# Reading a minibinder's interface with a Holliday junction resolvase

The starting design is a 90-residue minibinder that lays its first helix across a largely hydrophobic patch on a Holliday junction resolvase from unclassified Phycisphaerae. Every structure here, and every gain, loss or neutral effect, is a computational estimate rather than a measurement.

Target sequence, possibly one domain of the protein: MADRKVHYEAAFEAFLRDRGVPYVAVDEAKKALFSNAALKSFDFVVYSKSGPNLLVDIKGRQRRNQAASGGFQTWCTEQDVTDLLQWQQVFGKDFEAVLVFVYWIDPPLTPEPGMFEHNDRWYLMLGVDLDEYRQHMRRRSARWETVALPAADFRSLARPIEDWL

Starting design: MMKQIRLRLRNELSVSALLILFGDYGYEGKLAEKKREEENGKPVEVYILSVVLAEDAEKVERGEEPEVEEFDVDEGKQINDVLREILKRF

A model of the two together, with the target as the first chain:
Amino acid sequence: MADRKVHYEAAFEAFLRDRGVPYVAVDEAKKALFSNAALKSFDFVVYSKSGPNLLVDIKGRQRRNQAASGGFQTWCTEQDVTDLLQWQQVFGKDFEAVLVFVYWIDPPLTPEPGMFEHNDRWYLMLGVDLDEYRQHMRRRSARWETVALPAADFRSLARPIEDWL
Amino acid sequence: MMKQIRLRLRNELSVSALLILFGDYGYEGKLAEKKREEENGKPVEVYILSVVLAEDAEKVERGEEPEVEEFDVDEGKQINDVLREILKRF
């Protein structure tokens, strides 16, 4: 599905624009500048008004037709974590890497922090500091080389995207 | 006379990070060279990143000759410090 990730990134970008937060999207033109094909790019540089600048990698997950009490999909690949850590080290102390999980949700009765409507879809956007994710992650699948946060850790570490801006 | 800075780097990720950020600092840059050299008897890969003010990018494309200053970037220097050094030179 050629554009599945695109609407999650578009929602995040639209949220930043709605809040007047400066950012750089790492689009296809910028990705072509990378000579190291093995290293995955991240998705955004965000110039937070409240804290350090952010290196953001978006993880879009469908959460339609799920009970509110249902678990969150928090997985990513081991390479996502490893590569984003390398980017964080290169950018230095003024930048902090964050995994932003963007959940495509059913329309809420009452919007809560992290929720945003874009192009007739509702999203819940939750950030997790990369170092904390790395510290608490567990192997999810050795075959697919995925990791995830245990549910309790995600609930304690994840914050609505507004808390990062 | 327009100015061009040539950054000499040894870290490919630093080149990429700078290229990602350059537009926000009013710069236009590109990877001009990737070459192999020897330092202390060891082969090293060197990346030459050419940088101009964004307002001068069309002049470069038209073939106008810049005043060139070369700047060697110490390994381990953080991106914001490199950007500040570039700013000082323009």

On binder helix 1, Leu13, Ser16, Ala17, Leu19, Ile20 and Leu21 cover a target surface that includes Leu33, Phe34, Trp87, Val90 and Phe91. At either end, binder Glu12 and Asp24 hydrogen-bond to target Ser35 and Tyr47, respectively. Binder Gln78, Ile79 and Asn80, where a loop enters helix 3, meet the target between Val90 and Asp94.

## The contact face of helix 1

Problem: What does L19I, a change of branching on helix 1, do to the starting design?

Solution: It is predicted to be helpful and is kept. Both side chains touch target Leu33, but their neighbours shift. Binder Leu21 trades target Val45 for Phe95, binder Ile20 leaves target Phe42, and binder Asp24 gains target Val24 while losing its hydrogen bond to Tyr47. The benefit may come from how the whole helix settles.

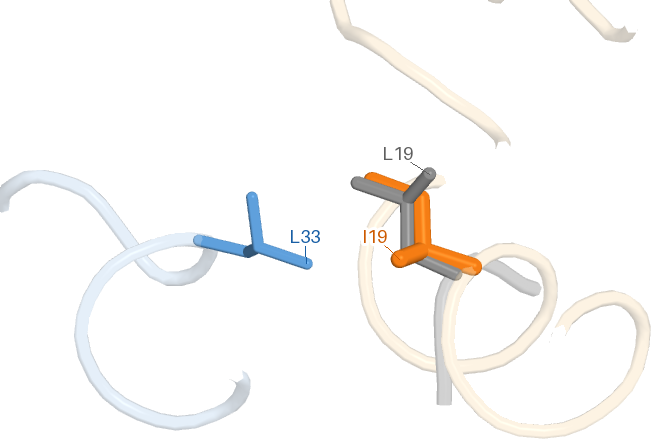
L19I beside target Leu33, with the old side chain gray, the new one orange and the target blue. In every panel, a dashed line is a polar contact in that particular model; only those that persist from model to model count as bonds in the text.

Problem: How does A17W, in the middle of this face, fare?

Solution: It brings a large predicted loss and is dropped. Binder Ala17 rests against target Phe91, whereas the mutant cannot be placed on the target with confidence. There is probably no room for an indole where a methyl group fits.

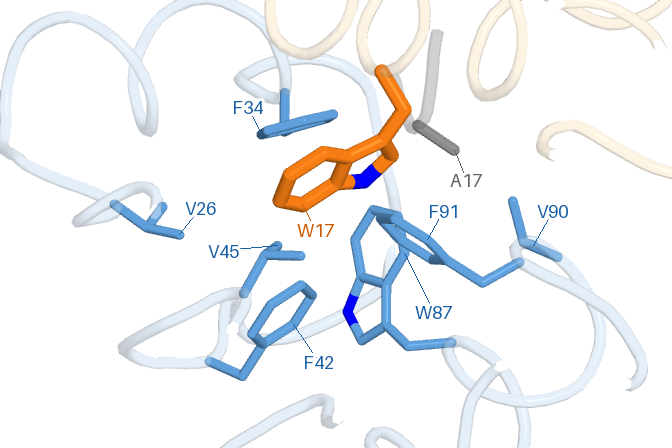
A17W among target Phe34, Phe42, Trp87 and Phe91.

Problem: D24R reverses a charge farther along helix 1. What follows?

Solution: A gain is predicted, and the substitution is carried forward. Arginine touches target Val24 and Tyr47, as aspartate does, so the contacts alone do not explain it. Its longer chain and flat guanidinium group may lie better against the tyrosine ring.

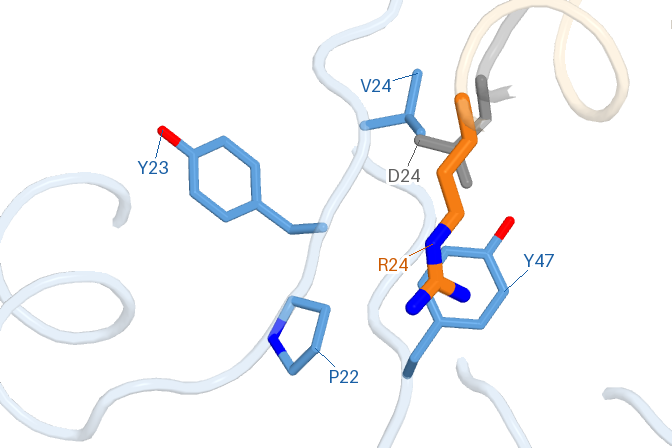
D24R with target Pro22, Tyr23, Val24 and Tyr47.

Problem: What is the effect of L21Y, a turn earlier on the helix?

Solution: It is predicted to be very harmful, so leucine stays. Binder Leu21 nestles against target Phe91 and Phe95, while the mutant yields no reliable bound arrangement. A rigid ring with a polar tip probably fits this greasy site poorly.

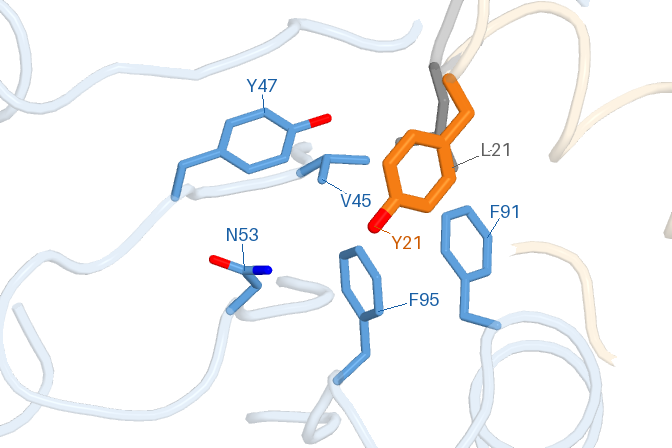
L21Y with target Val45, Tyr47, Phe91 and Phe95.

## Around target Val90

Problem: I79F puts an aromatic ring on helix 3. How does it compare with the best design so far?

Solution: The result is a predicted loss, and isoleucine remains. Binder Ile79 only grazes target Val90 and Phe91, and phenylalanine presses against both. Meanwhile binder Leu13 gains target Gln86, and binder Asn80 loses target Phe95. The ring may make its closer contact at the expense of the surrounding fit.

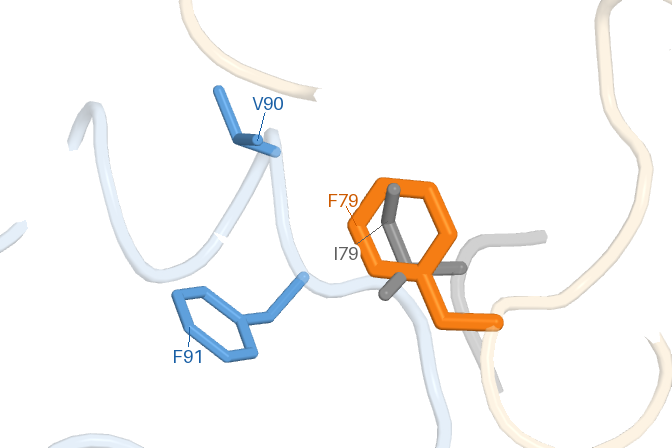
I79F next to target Val90 and Phe91.

Problem: What happens with S14R, back on helix 1?

Solution: This substitution is predicted to be helpful and joins the design. Serine and arginine each just brush target Val90, so the contacts leave the gain unexplained. Arginine's greater tendency to form helices is one possible reason.

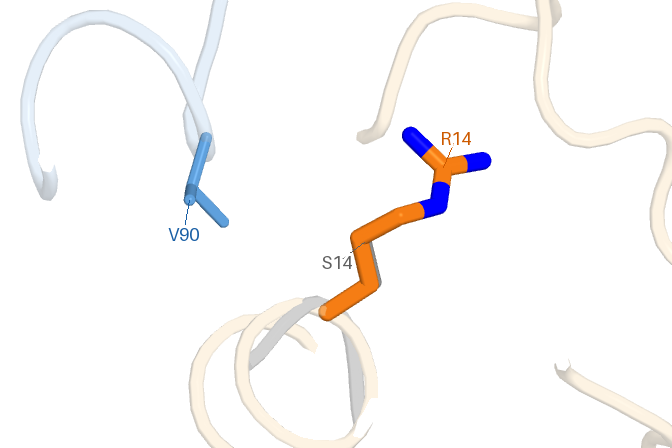
S14R next to target Val90.

Problem: L13T makes the neighbouring helix position smaller and more polar. What is the outcome?

Solution: It is predicted to be harmful and is set aside. Binder Leu13 reaches target Ala37, Leu39, Gln86, Trp87 and Val90. Threonine loses Ala37 and Gln86, and a new contact between binder Ile20 and target Val26 apparently fails to compensate.

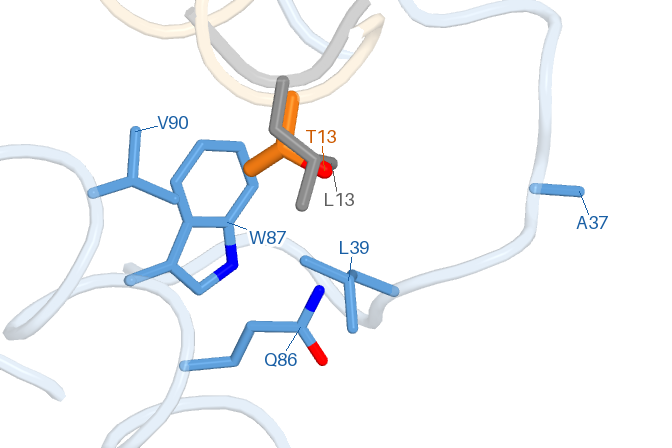
L13T among target Ala37, Leu39, Gln86, Trp87 and Val90.

Problem: How does the nonpolar L13V compare with leucine?

Solution: It too gives a predicted loss, leaving leucine in place. Valine keeps target Leu39, Trp87 and Val90 but misses Ala37 and Gln86, just as threonine does. This points to short reach or beta-branching, more than polarity, as the shared problem.

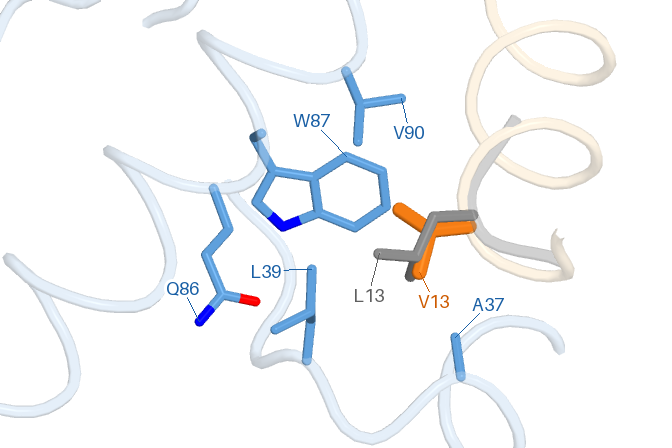
L13V among target Ala37, Leu39, Gln86, Trp87 and Val90.

## The rim of the interface

Problem: R24N places a short, neutral amide on helix 1. What does that do?

Solution: The mutant shows a predicted loss, so arginine is retained. Asparagine still meets target Val24 and Tyr47. With the partners unchanged, arginine's length or charge is a plausible source of the difference.

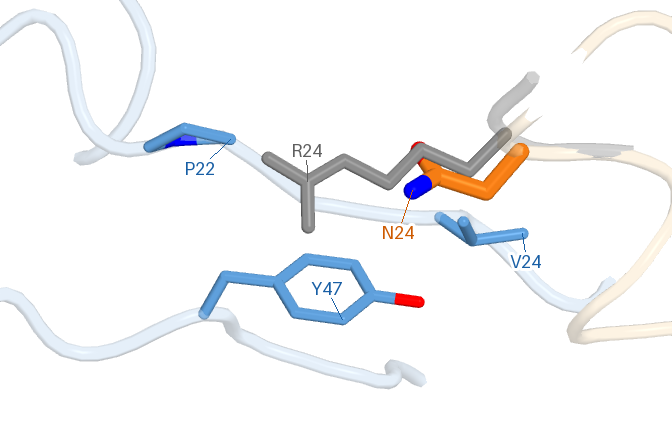
R24N with target Pro22, Val24 and Tyr47.

Problem: What comes of N80L on helix 3?

Solution: It is predicted to be harmless, but offers no advantage and is not kept. Binder Asn80 hydrogen-bonds to target Asp94 and touches Phe95. Leucine touches both without the bond, and binder Arg24 loses target Val24. Added packing may roughly offset what is given up.

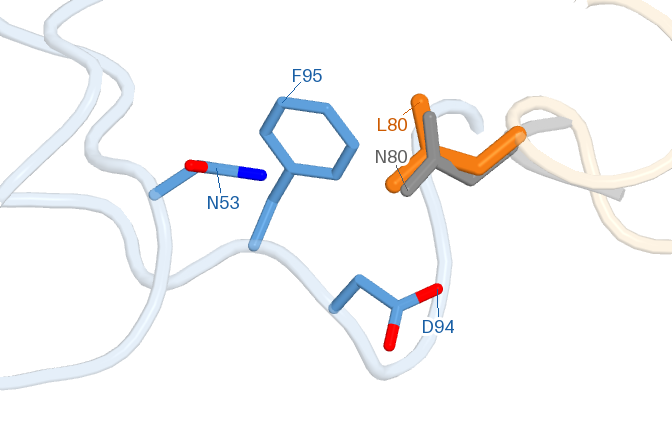
N80L with target Asn53, Asp94 and Phe95.

Problem: R24L introduces a branched hydrocarbon on helix 1. How does it fare?

Solution: A large loss is predicted, and arginine stays. Leucine keeps target Val24 but exchanges Tyr47 for Tyr23. Losing both the Tyr47 contact and a polar tip may account for the cost.

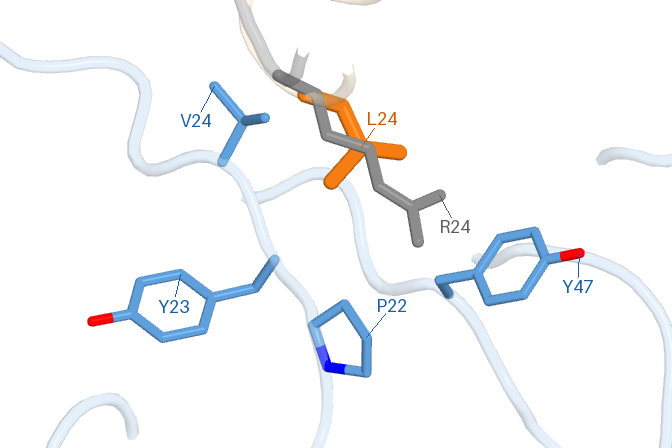
R24L with target Pro22, Tyr23, Val24 and Tyr47.

Problem: E12N removes a charge early in helix 1. What is the effect?

Solution: The prediction is neutral, and glutamate is retained. In the best design so far, binder Glu12 merely skims target Asn36, and asparagine finds no lasting partner. This position seems to contribute little.

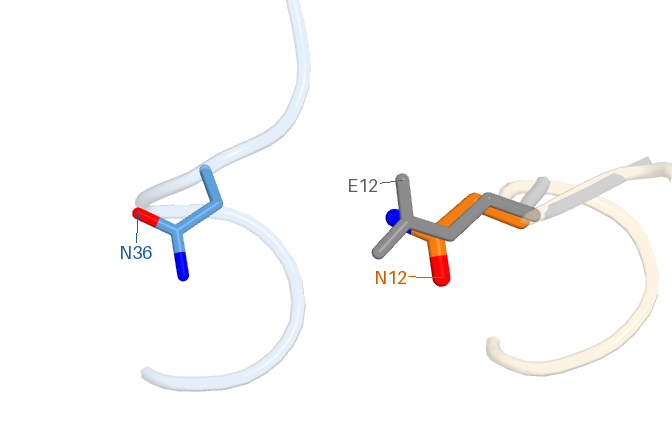
E12N near target Asn36.

Problem: What does Q78Y do in the loop before helix 3?

Solution: It gives a predicted gain and is adopted. Binder Gln78 touches target Lys93 and hydrogen-bonds to its backbone. Tyrosine gives up that bond and lies against target Gly92 and Lys93. Glycine leaves the backbone exposed, which may offer a good seat for a flat ring.

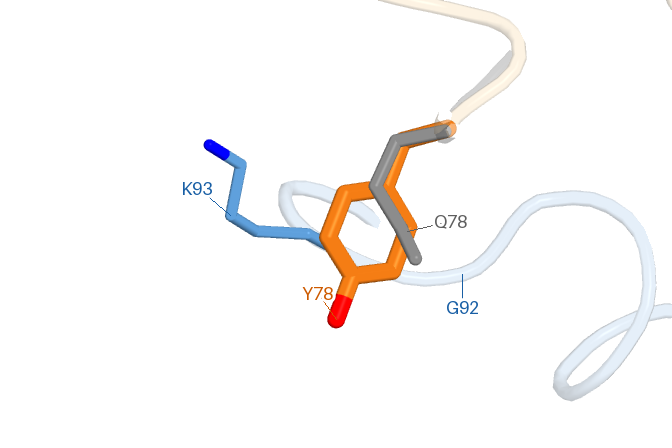
Q78Y beside target Gly92 and Lys93.

Problem: R24W brings an aromatic ring to helix 1. What results?

Solution: It is predicted to be very harmful and is discarded. Tryptophan keeps arginine's partners, target Val24 and Tyr47, and adds Pro22 and Tyr23, so lost contacts cannot explain the outcome. A bulky, mostly nonpolar group may simply suit this edge poorly.

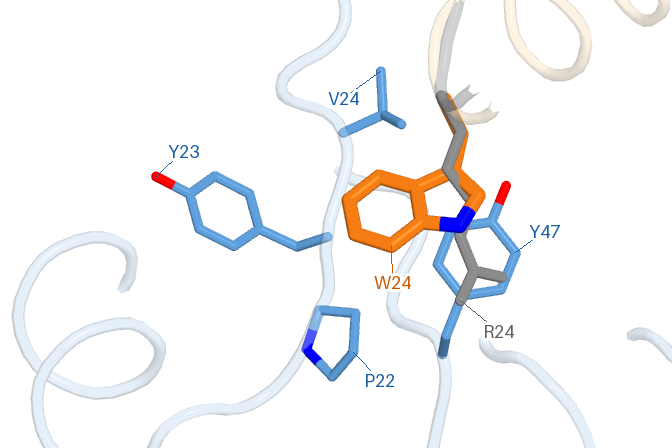
R24W with target Pro22, Tyr23, Val24 and Tyr47.

## Along helix 1

Problem: How does L13M, with its long, unbranched side chain, perform?

Solution: It is predicted to be harmless, with no gain, so leucine remains. Both residues contact target Leu39, Gln86, Trp87 and Val90. Methionine preserves the reach to Gln86 that threonine and valine lack, supporting the idea that length matters here.

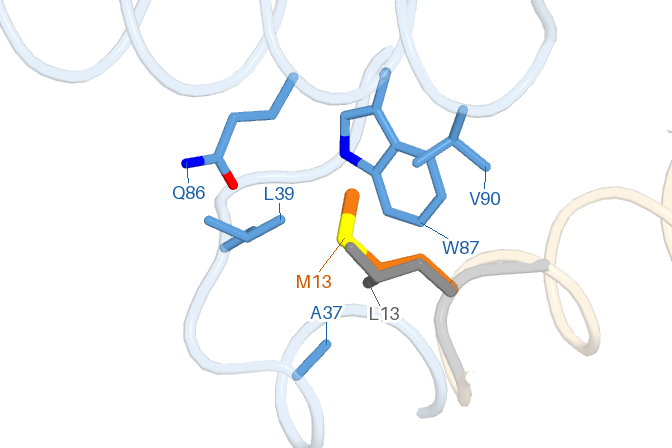
L13M among target Ala37, Leu39, Gln86, Trp87 and Val90.

Problem: What about the same side chain farther along, in R24M?

Solution: This is a predicted loss, and arginine is kept. Methionine holds target Val24 and Tyr47 and adds Pro22. It is long and flexible like arginine but uncharged, which suggests that the guanidinium group itself contributes.

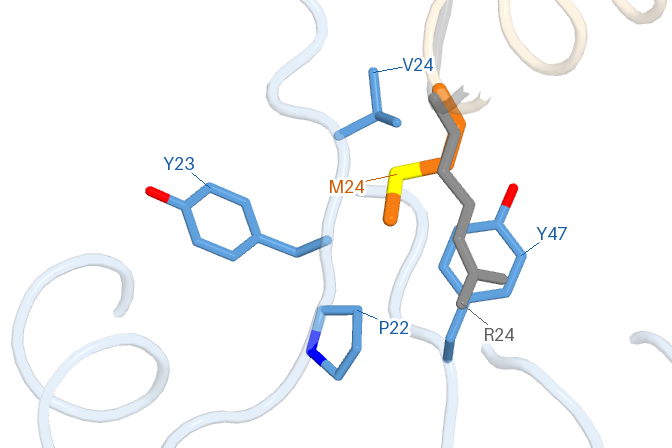
R24M with target Pro22, Tyr23, Val24 and Tyr47.

Problem: S16W greatly enlarges a residue on helix 1. What happens?

Solution: Essentially no change is predicted, and serine stays. Binder Ser16 touches target Phe34 and Trp87, and tryptophan extends to Leu33 as well. Unlike binder position 17, this site seems to have room for bulk without rewarding it.

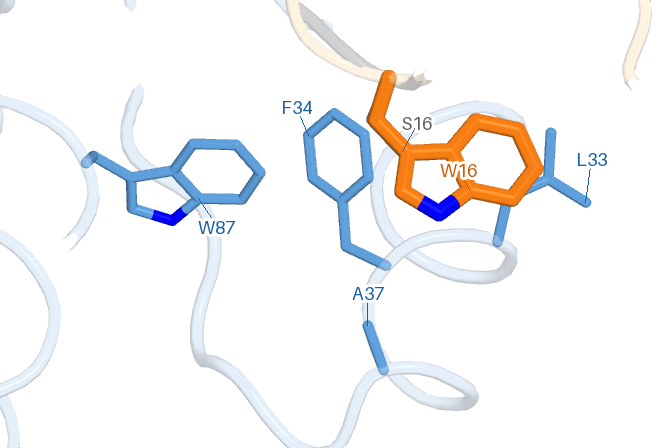
S16W with target Leu33, Phe34, Ala37 and Trp87.

## The whole interface

The best design overall is L19I+D24R+S14R+Q78Y, a large predicted gain over the start, with a confidently modelled interface.

Final sequence: MMKQIRLRLRNELRVSALIILFGRYGYEGKLAEKKREEENGKPVEVYILSVVLAEDAEKVERGEEPEVEEFDVDEGKYINDVLREILKRF

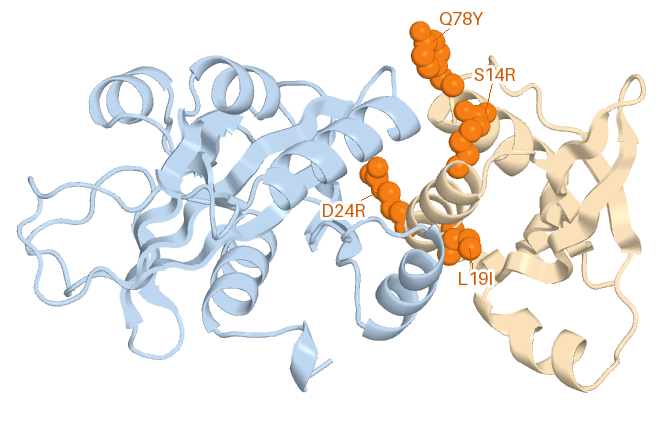
The final complex, with the target pale blue, the binder pale orange and the side chains of L19I+D24R+S14R+Q78Y as orange spheres.

The predictions favor a helix whose nonpolar side chains closely match the target's aromatic patch. Binder position 13 needs the reach of leucine or methionine toward target Leu39, Gln86, Trp87 and Val90. A small Ala17 and an aliphatic Leu21 on the binder suit target Phe91, while binder Ile19 and Ile20 cover target Leu33 and Phe34. Binder positions 12 and 16 appear more forgiving.

At the rim, the predictions favor binder Arg24 against target Val24 and Tyr47, binder Tyr78 over target Gly92 and Lys93, and binder Arg14 despite its scant contact. On helix 3, Asn80 hydrogen-bonds to target Asp94, though leucine serves about as well. Binder Asp81 and Arg84 form modelled salt bridges with target Lys93 and Asp94, respectively, but each also lies near a like charge, and neither is tested by substitution.

The substitutions to avoid are large rings at binder positions 17, 21 and 79, short beta-branched residues at 13, and uncharged replacements for Arg24, especially leucine and tryptophan. Touching more of this target does not by itself bring a predicted gain: size, shape and charge have to suit each site.